# Mutating a nanobody against a Methanobrevibacter tetratricopeptide repeat protein

The starting design is a 113-residue nanobody that sits on a mostly helical surface of its target, a tetratricopeptide repeat protein from Methanobrevibacter.

Target sequence: MGLTDKIFKKEEEKSSREVGSNFDKSDAEKIFDALYRVEAKEKRQVSENMQKGLNQVKDISDLMNKGQSLMMSDKLDDAIPVFKQILAINPDNGEAYTCLADIYNLQDDRQNEISILKSAIQNIKSDGKTKNELMKRLKELNN

Starting nanobody: QVQLQESGGGLVQPGGSLRLSCAASGTTDIPRIMGWYRQAPGKERELVASISYNGNTYYAESVEGRFTISRDNVKNTLYLQMNSLKPEDTAMYYCRDLGTNSWGQGTQVTVSS

The two are predicted to dock like this:
């Protein structure tokens, strides 16, 4: 019996052992299905998170356009709820706080101007420049 | 209070260009929400272009693609680049700081051959 036959015999035994003795095909399918489902769930979650983020950016952009148009047309009472809706979506939006503060200033509503500036200082995290400018504005109003 | 002074108006032929400037004084270092308005004889004042705190811009449909609003926050100056001017653009042009409801005195733009 040649070396070649021994090698083929080992390969046949290995194949038979893997099919018949080491690992149930049903168990391998269960493991493979579980890994596939974890991978598919992760991909779906990433896609859903990206779409949610894109929808929020578009919604905020549309609301900012509407709010600015209302402000520049002197429809201040109509603009307030628009900017408040932006803050309901993203409390970190520095421009929305600034716009609301300007609206309240135009209306001579010092109490609400102070209140929205305090809210901005508490909630703005990513726009330090805007936060600092609104802090200065609040300081000036309290003097 | 913000004080606003426009400049750069004048007489120009159709198809020509002008650049308007609005110098703001009495301001803080805060970026401002500002706009350009115009008023032709016998007509109501209308919004031409605006710029928000974050630099988002808006244009009236009649000027979109021809006019560009910009701002230099270091100089506290608002600009309106007006290209491809038409006789219909003839008006007194005003800048406005919305936050303080301050207006400039205006600068005349006349587009005529």
């Amino acid at each position: 019996m040649g070396l070649t036959d021994k090698i083929f015999k080992k390969e046949e035994e290995k194949s038979s052992r893997e099919v018949g003795s080491n690992f149930d095909k049903s168990d391998a399918e269960k493991i493979f299905d579980a890994l596939y489902r974890v991978e598919a769930k992760e991909k779906r979650q990433v896609s859903e998170n990206m779409q949610k983020g894109l929808n929020q950016v578009k919604d905020i952009s549309d609301l900012m356009n509407k709010g600015q148009s209302l402000m520049m047309s002197d429809k201040l009472d109509d603009a307030i709820p628009v900017f408040k809706q932006i803050l309901a979506i993203n409390p970190d939006n520095g421009e929305a706080y600034t716009c609301l503060a300007d609206i309240y200033n135009l209306q001579d509503d010092r109490q609400n101007e102070i209140s929205i500036l305090k809210s901005a200082i508490q909630n703005i995290k990513s726009d330090g420049k805007t936060k600092n400018e609104l802090m200065k504005r609040l300081k000036e109003l309290n003097n | 209070q913000v004080q606003l002074q426009e400049s750069g108006g004048g007489l120009v032929q159709p198809g020509g260009s002008l650049r308007l400037s609005c110098a703001a004084s009495g301001t803080t270092d805060i970026p401002r929400i500002m706009g350009w308005y115009r008023q032709a004889p016998g007509k109501e004042r209308e919004l031409v272009a605006s710029i928000s705190y974050n630099g988002n811009t808006y244009y009236a449909e009649s000027v979109e693609g021809r006019f560009t609003i910009s701002r230099d926050n270091v100089k506290n100056t608002l600009y309106l680049q007006m290209n491809s001017l038409k006789p219909e653009d003839t008006a007194m042009y005003y800048c406005r700081d919305l936050g303080t409801n301050s207006w400039g005195q205006g600068t005349q733009v006349t587009v005529s051959s």

Residues are numbered sequentially along each chain, not by an antibody scheme. The binder's I33 in CDR1, L98 in CDR3 and framework residues Y37 and L47 gather around a hydrophobic patch formed by target M71 and M72. CDR2 meets a more polar surface, where S50 hydrogen-bonds to target Q68, S52 and N54 to target E95, and Y53 to target D102. In CDR3, R96 forms a salt bridge with target D74.

All structures here are computed, and every statement about binding rests on a prediction rather than a measurement.

## Step 1: T28R+T100H

Mutating T28 in CDR1 to arginine and T100 in CDR3 to histidine leaves the modelled interface about the same. Neither position holds a steady contact before or after. Binder R32 and Y53 gain contacts, including a salt bridge from R32 to target E133, without evident benefit. The starting sequence remains the working design.

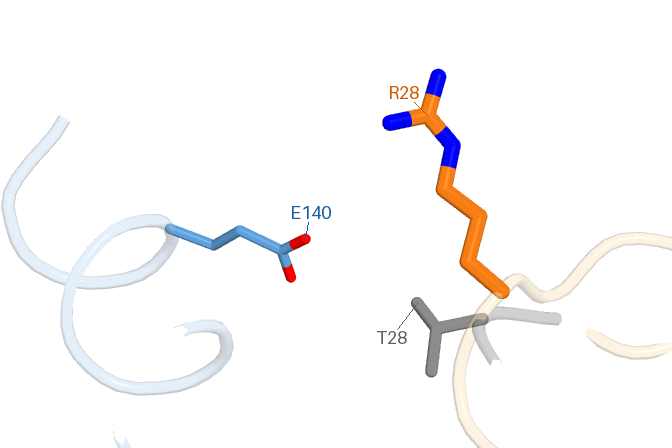
T28R is shown with target E140, with the old side chain in gray, the new one in orange and the target residue in blue. Only one of the repeated predictions is pictured each time, with dashes for its possible hydrogen bonds; the text goes by what most predictions agree on, which may be fewer bonds.

## Step 2: N56R

With N56R in CDR2, the modelled interface improves. The asparagine only grazes target Q68 and E95, whereas the arginine lies against M64 and N65 and forms a salt bridge with E95. Binder Y53 also settles against E95. A long, positive side chain probably suits this spot because it reaches a partly acidic surface that asparagine hardly meets. N56R joins the working design.

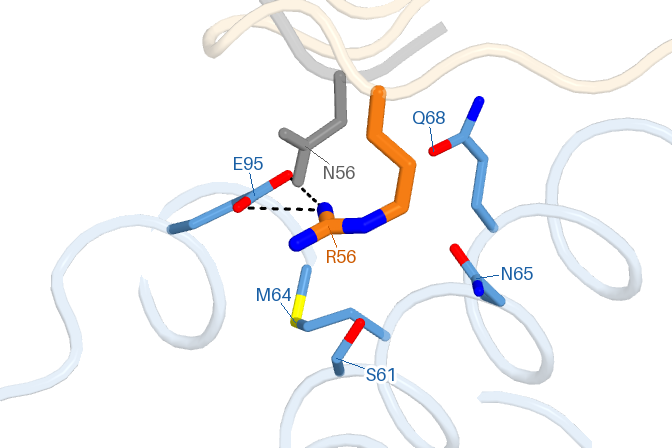
N56R is shown with target S61, M64, N65, Q68 and E95.

## Step 3: G35F+Y53K

G35F in CDR1 and Y53K in CDR2 make the nanobody far less likely to bind, by the model. Beforehand, G35 lightly touches target M72, and Y53 rests on target E95 and hydrogen-bonds to its backbone. The variant cannot be placed reliably, so there are no new contacts to read. Crowding at position 35 and loss of the tyrosine are both plausible causes, and neither mutation is kept.

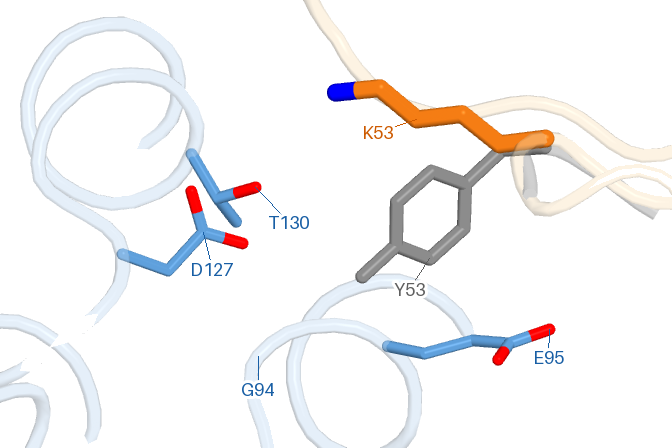
Y53K is shown with target G94, E95, D127 and T130, with the variant laid onto the earlier pose.

## Step 4: I30V+G99D

The modelled interface deteriorates with I30V in CDR1 and G99D in CDR3. Shortening I30 removes its contact with target E133. G99's backbone hydrogen bond to target N105 gives way to an aspartate close to target D102, another negative charge. Lost packing, repulsion or both could be responsible, and the pair is dropped.

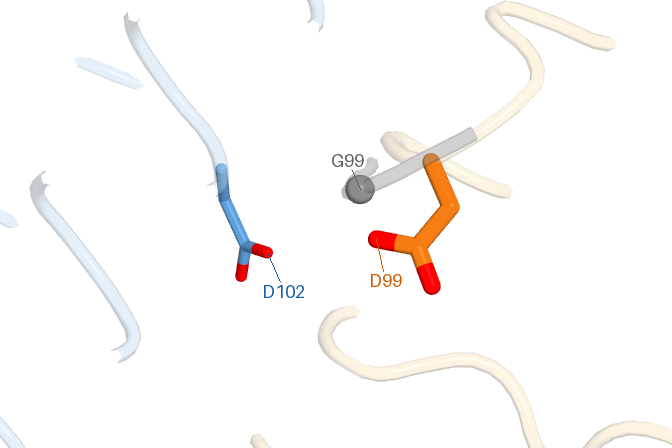
G99D is shown with target D102.

## Step 5: S50L

S50L in CDR2 makes binding less likely, by the model. The serine hydrogen-bonds to target Q68 and touches M72, while the leucine only brushes M71, M72 and L106 in a different pose. Leucine apparently gives up the hydrogen bond without supplying packing that fits the original arrangement. The working design is unchanged.

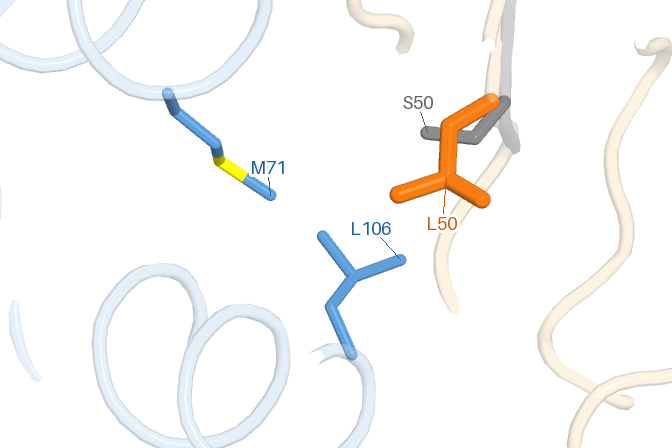
S50L is shown with target M71 and L106, with the old binder laid onto the new pose.

## Step 6: R32Y+L98W

When R32Y in CDR1 is combined with L98W in CDR3, the modelled interface deteriorates. R32 hardly meets target D102, whereas Y32 hydrogen-bonds to E95 and lies on T98 and C99. W98 keeps leucine's contacts with target M71, M72 and L106, adding L76, D102, I103 and a hydrogen bond to the M71 backbone. Binder R56 takes over from Y53 in packing against E95. These richer contacts do not explain the result, and the pair is set aside.

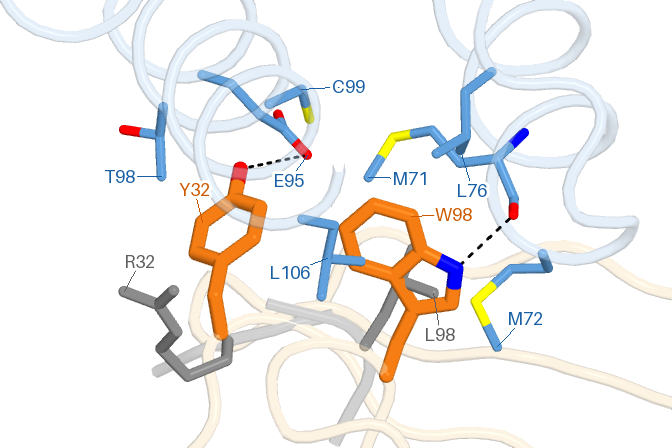
R32Y+L98W is shown with target M71, M72, L76, E95, T98, C99 and L106.

## Step 7: I33F

I33F in CDR1 makes the design more likely to bind, by the model. Phenylalanine retains isoleucine's contacts with target M71 and M72 and extends to Q68 and C99, so the ring probably fills this largely hydrophobic space better. Elsewhere, binder R32 gains target T98 and binder R56 gains Q68, while S52's hydrogen bond and Y53's packing at target E95 are lost. I33F is carried forward.

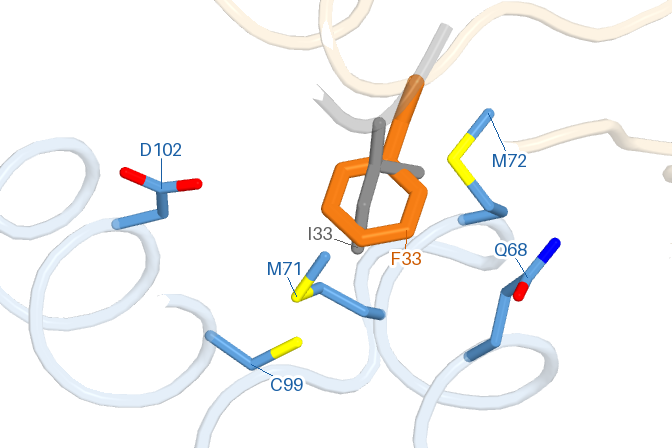
I33F is shown with target Q68, M71, M72, C99 and D102.

## Step 8: R96H+L98Q

The CDR3 mutations R96H+L98Q cause the modelled interface to deteriorate sharply. In the working design, R96 pairs with target D74 and hydrogen-bonds to the M72 backbone, while L98 covers target M71, M72 and L106. The variant has no dependable pose. Histidine is shorter than arginine and mostly neutral, and glutamine is polar, so either could undo these interactions. Both are discarded.

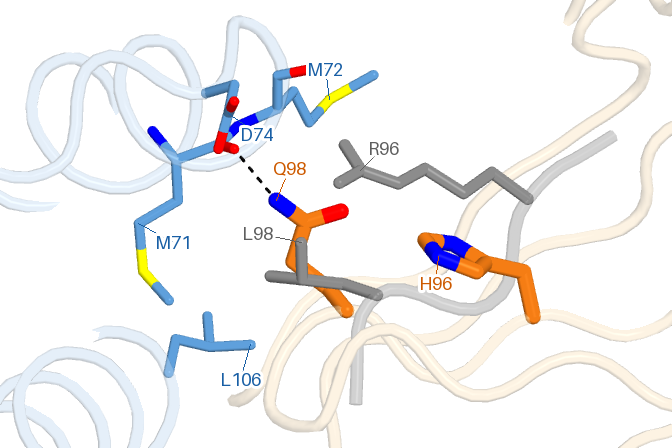
R96H+L98Q is shown with target M71, M72, D74 and L106.

## Step 9: S50F+G99R

The modelled interface improves with S50F in CDR2 and G99R in CDR3. F50 trades serine's hydrogen bond for packing across target Q68, S69 and M72, a fit leucine does not find, and binder S52 now hydrogen-bonds to Q68. Where G99 only skims target L106, R99 lies against acidic D102. Binder Y53 returns to target E95, while R32 leaves T98 and D102. Ring packing and complementary charge may both help, but their shares cannot be separated. The pair enters the working design.

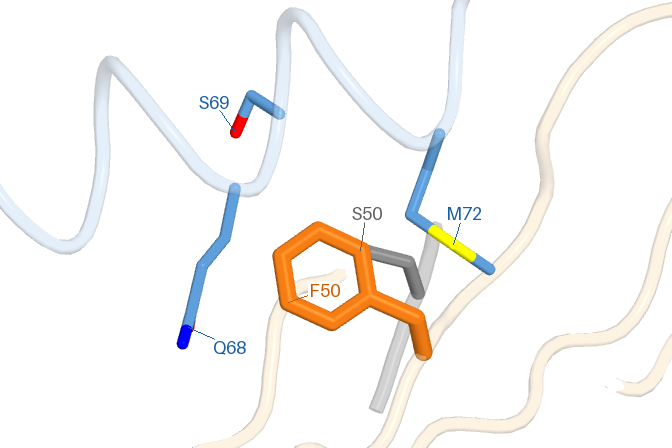
S50F is shown with target Q68, S69 and M72.

## Step 10: N54Y

By the model, N54Y in CDR2 leaves the nanobody much less likely to bind. The asparagine touches and hydrogen-bonds to target E95, whereas the tyrosine lies on target R137 with the binder in another pose. Tyrosine may be too large for the space beside E95. It is not kept.

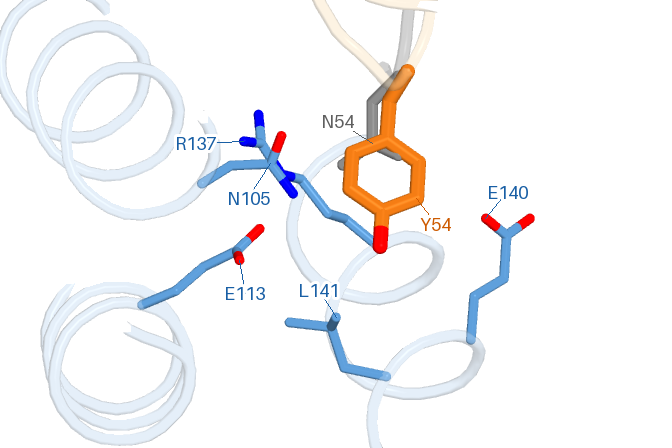
N54Y is shown with target N105, E113, R137, E140 and L141, with the old binder laid onto the new pose.

## Step 11: S52A

With S52A in CDR2, the modelled interface deteriorates greatly. The serine hydroxyl bonds to target Q68 and E95, and without it no convincing placement emerges. Alanine adds no bulk, which suggests that these hydrogen bonds matter in the working design, even though step 7 tolerates losing the one to E95. S52 stays.

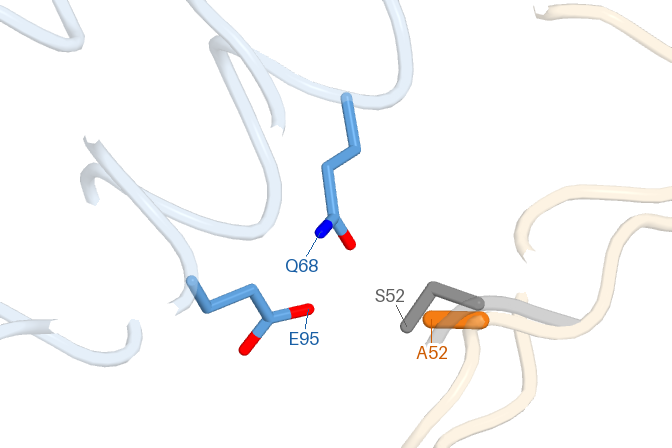
S52A is shown with target Q68 and E95, with the variant laid onto the earlier pose.

## Step 12: G35Y

G35Y in CDR1 makes binding far less likely, by the model. Glycine just reaches target M72, and the tyrosine variant finds no reliable pose. As with the phenylalanine in step 3, a ring here may crowd the interface or the binder's own side chains, and this time no second mutation clouds the result. G35 is retained.

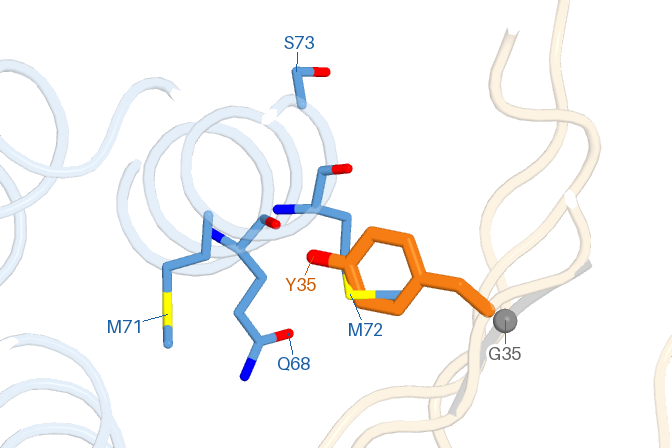
G35Y is shown with target Q68, M71, M72 and S73, with the variant laid onto the earlier pose.

## Step 13: Y53E

The modelled interface deteriorates when Y53 in CDR2 becomes glutamate. The tyrosine lies across target E95, T98 and C99 and hydrogen-bonds to D102. Glutamate loses these contacts and brings a negative charge near target D102 and E133, which probably repel it. The working design keeps Y53.

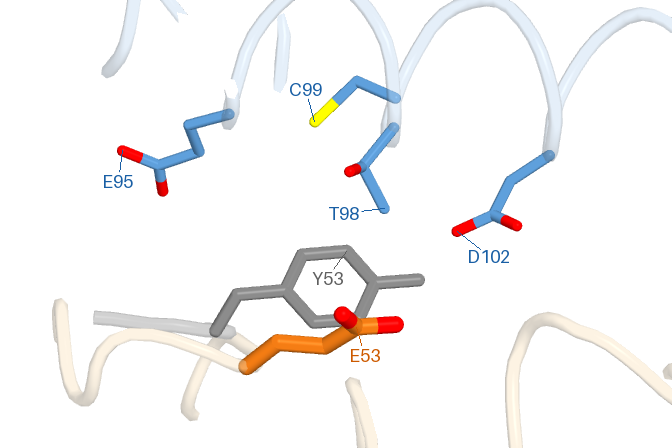
Y53E is shown with target E95, T98, C99 and D102.

## Step 14: N54H+Y58N

Together, N54H and Y58N in CDR2 make the nanobody more likely to bind, by the model. H54 stays against target E95 but hydrogen-bonds to T130 instead. Position 58 remains marginal, grazing target S69 before and N65 and S69 after. Binder F33 loses target M71, and S52 loses its bond to Q68. Histidine may fit where the larger tyrosine does not, although Y58N could also contribute. Both are adopted.

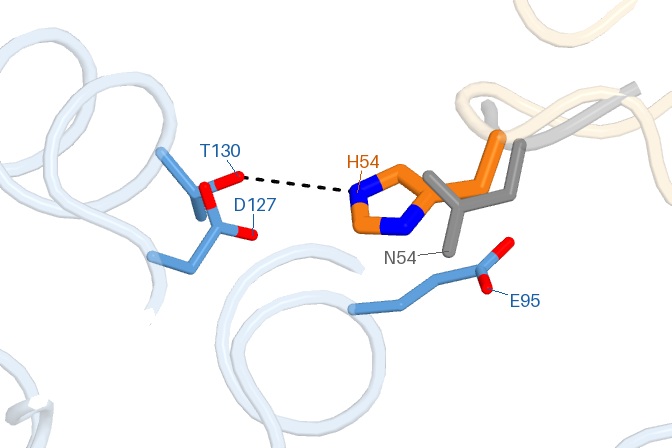
N54H is shown with target E95, D127 and T130.

## Step 15: Y53V+R56L

Y53V+R56L, both in CDR2, makes the modelled interface deteriorate severely. Y53's contacts with target T98 and D102 vanish with valine. R56 hydrogen-bonds to target S61 and lies on M64, while leucine meets only N65. Binder S52 also loses its bond to target E95. The shorter, nonpolar side chains probably lack the necessary reach and bonding groups, and neither is kept.

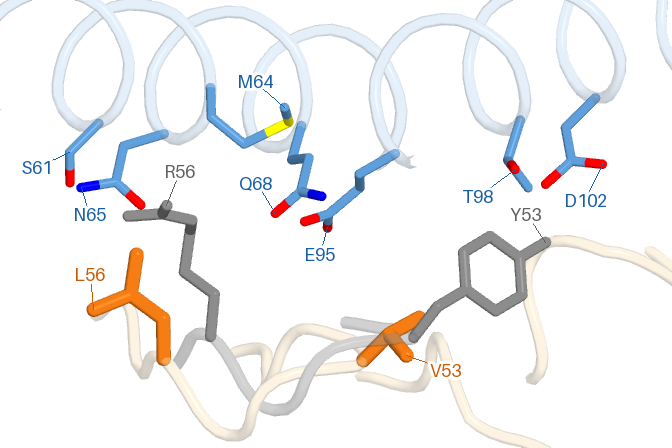
Y53V+R56L is shown with target S61, M64, N65, Q68, E95, T98 and D102.

## Step 16: S52I+N101V

With S52I in CDR2 and N101V in CDR3, the design is far less likely to bind, by the model. Isoleucine replaces the hydrogen bond to target E95 with glancing contact at Q68 and E95, and position 101 loses its faint touch on target L106. The pose shifts, pulling binder Y53 off T98, breaking its bond to D102 and lifting H54 from E95. Step 11 makes the missing hydroxyl a likely cause, though N101V is not tested alone. The pair is rejected.

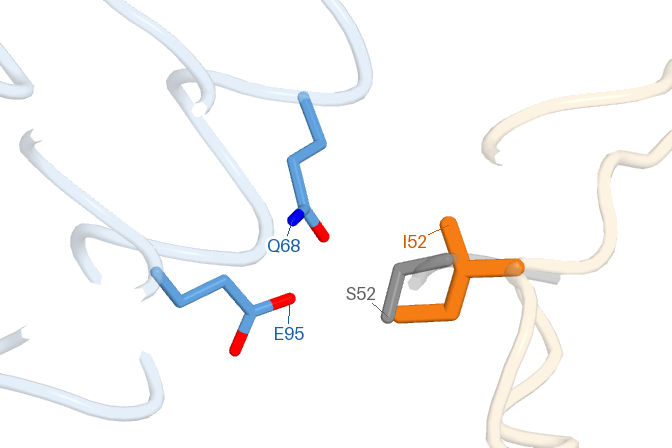
S52I is shown with target Q68 and E95.

## The resulting design

The best design overall carries I33F+S50F+N54H+R56 from N56R, along with Y58N+G99R. By the model, it is far more likely to bind than the starting design, and its interface is predicted with confidence.

Final sequence: QVQLQESGGGLVQPGGSLRLSCAASGTTDIPRFMGWYRQAPGKERELVAFISYHGRTNYAESVEGRFTISRDNVKNTLYLQMNSLKPEDTAMYYCRDLRTNSWGQGTQVTVSS

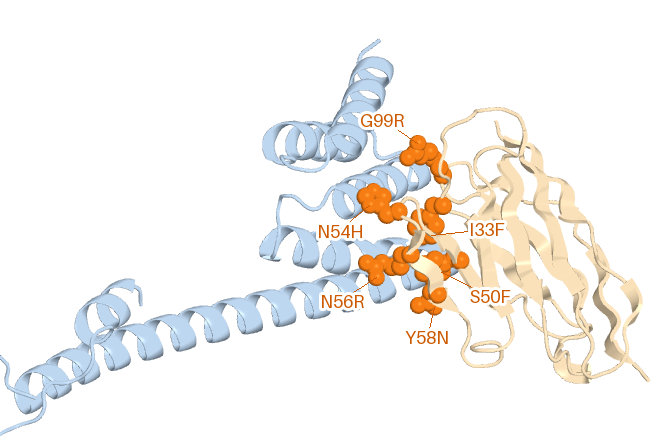
The final complex is shown with the target in pale blue, the binder in pale orange and the side chains that differ from the start as orange spheres.

The predictions favor a binder that surrounds target M72 with hydrophobic side chains: F33, F50 and L98, supported by framework Y37 and L47. Around target E95 and D102, they favor hydrogen-bonding groups, namely a small hydroxyl at binder position 52, tyrosine at 53 and a medium-sized polar residue at 54. Binder arginines complete the interface, with R56 at target S61 and M64, R96 paired with D74, and R99 bridging to D102 and E133 despite nearby target R137. Support for F50, H54, N58, R96, L98 and R99 comes only from paired mutations.

The predictions disfavor aromatic bulk at binder position 35, leucine at 50, tyrosine at 54, removal of the S52 hydroxyl and acidic side chains facing target D102.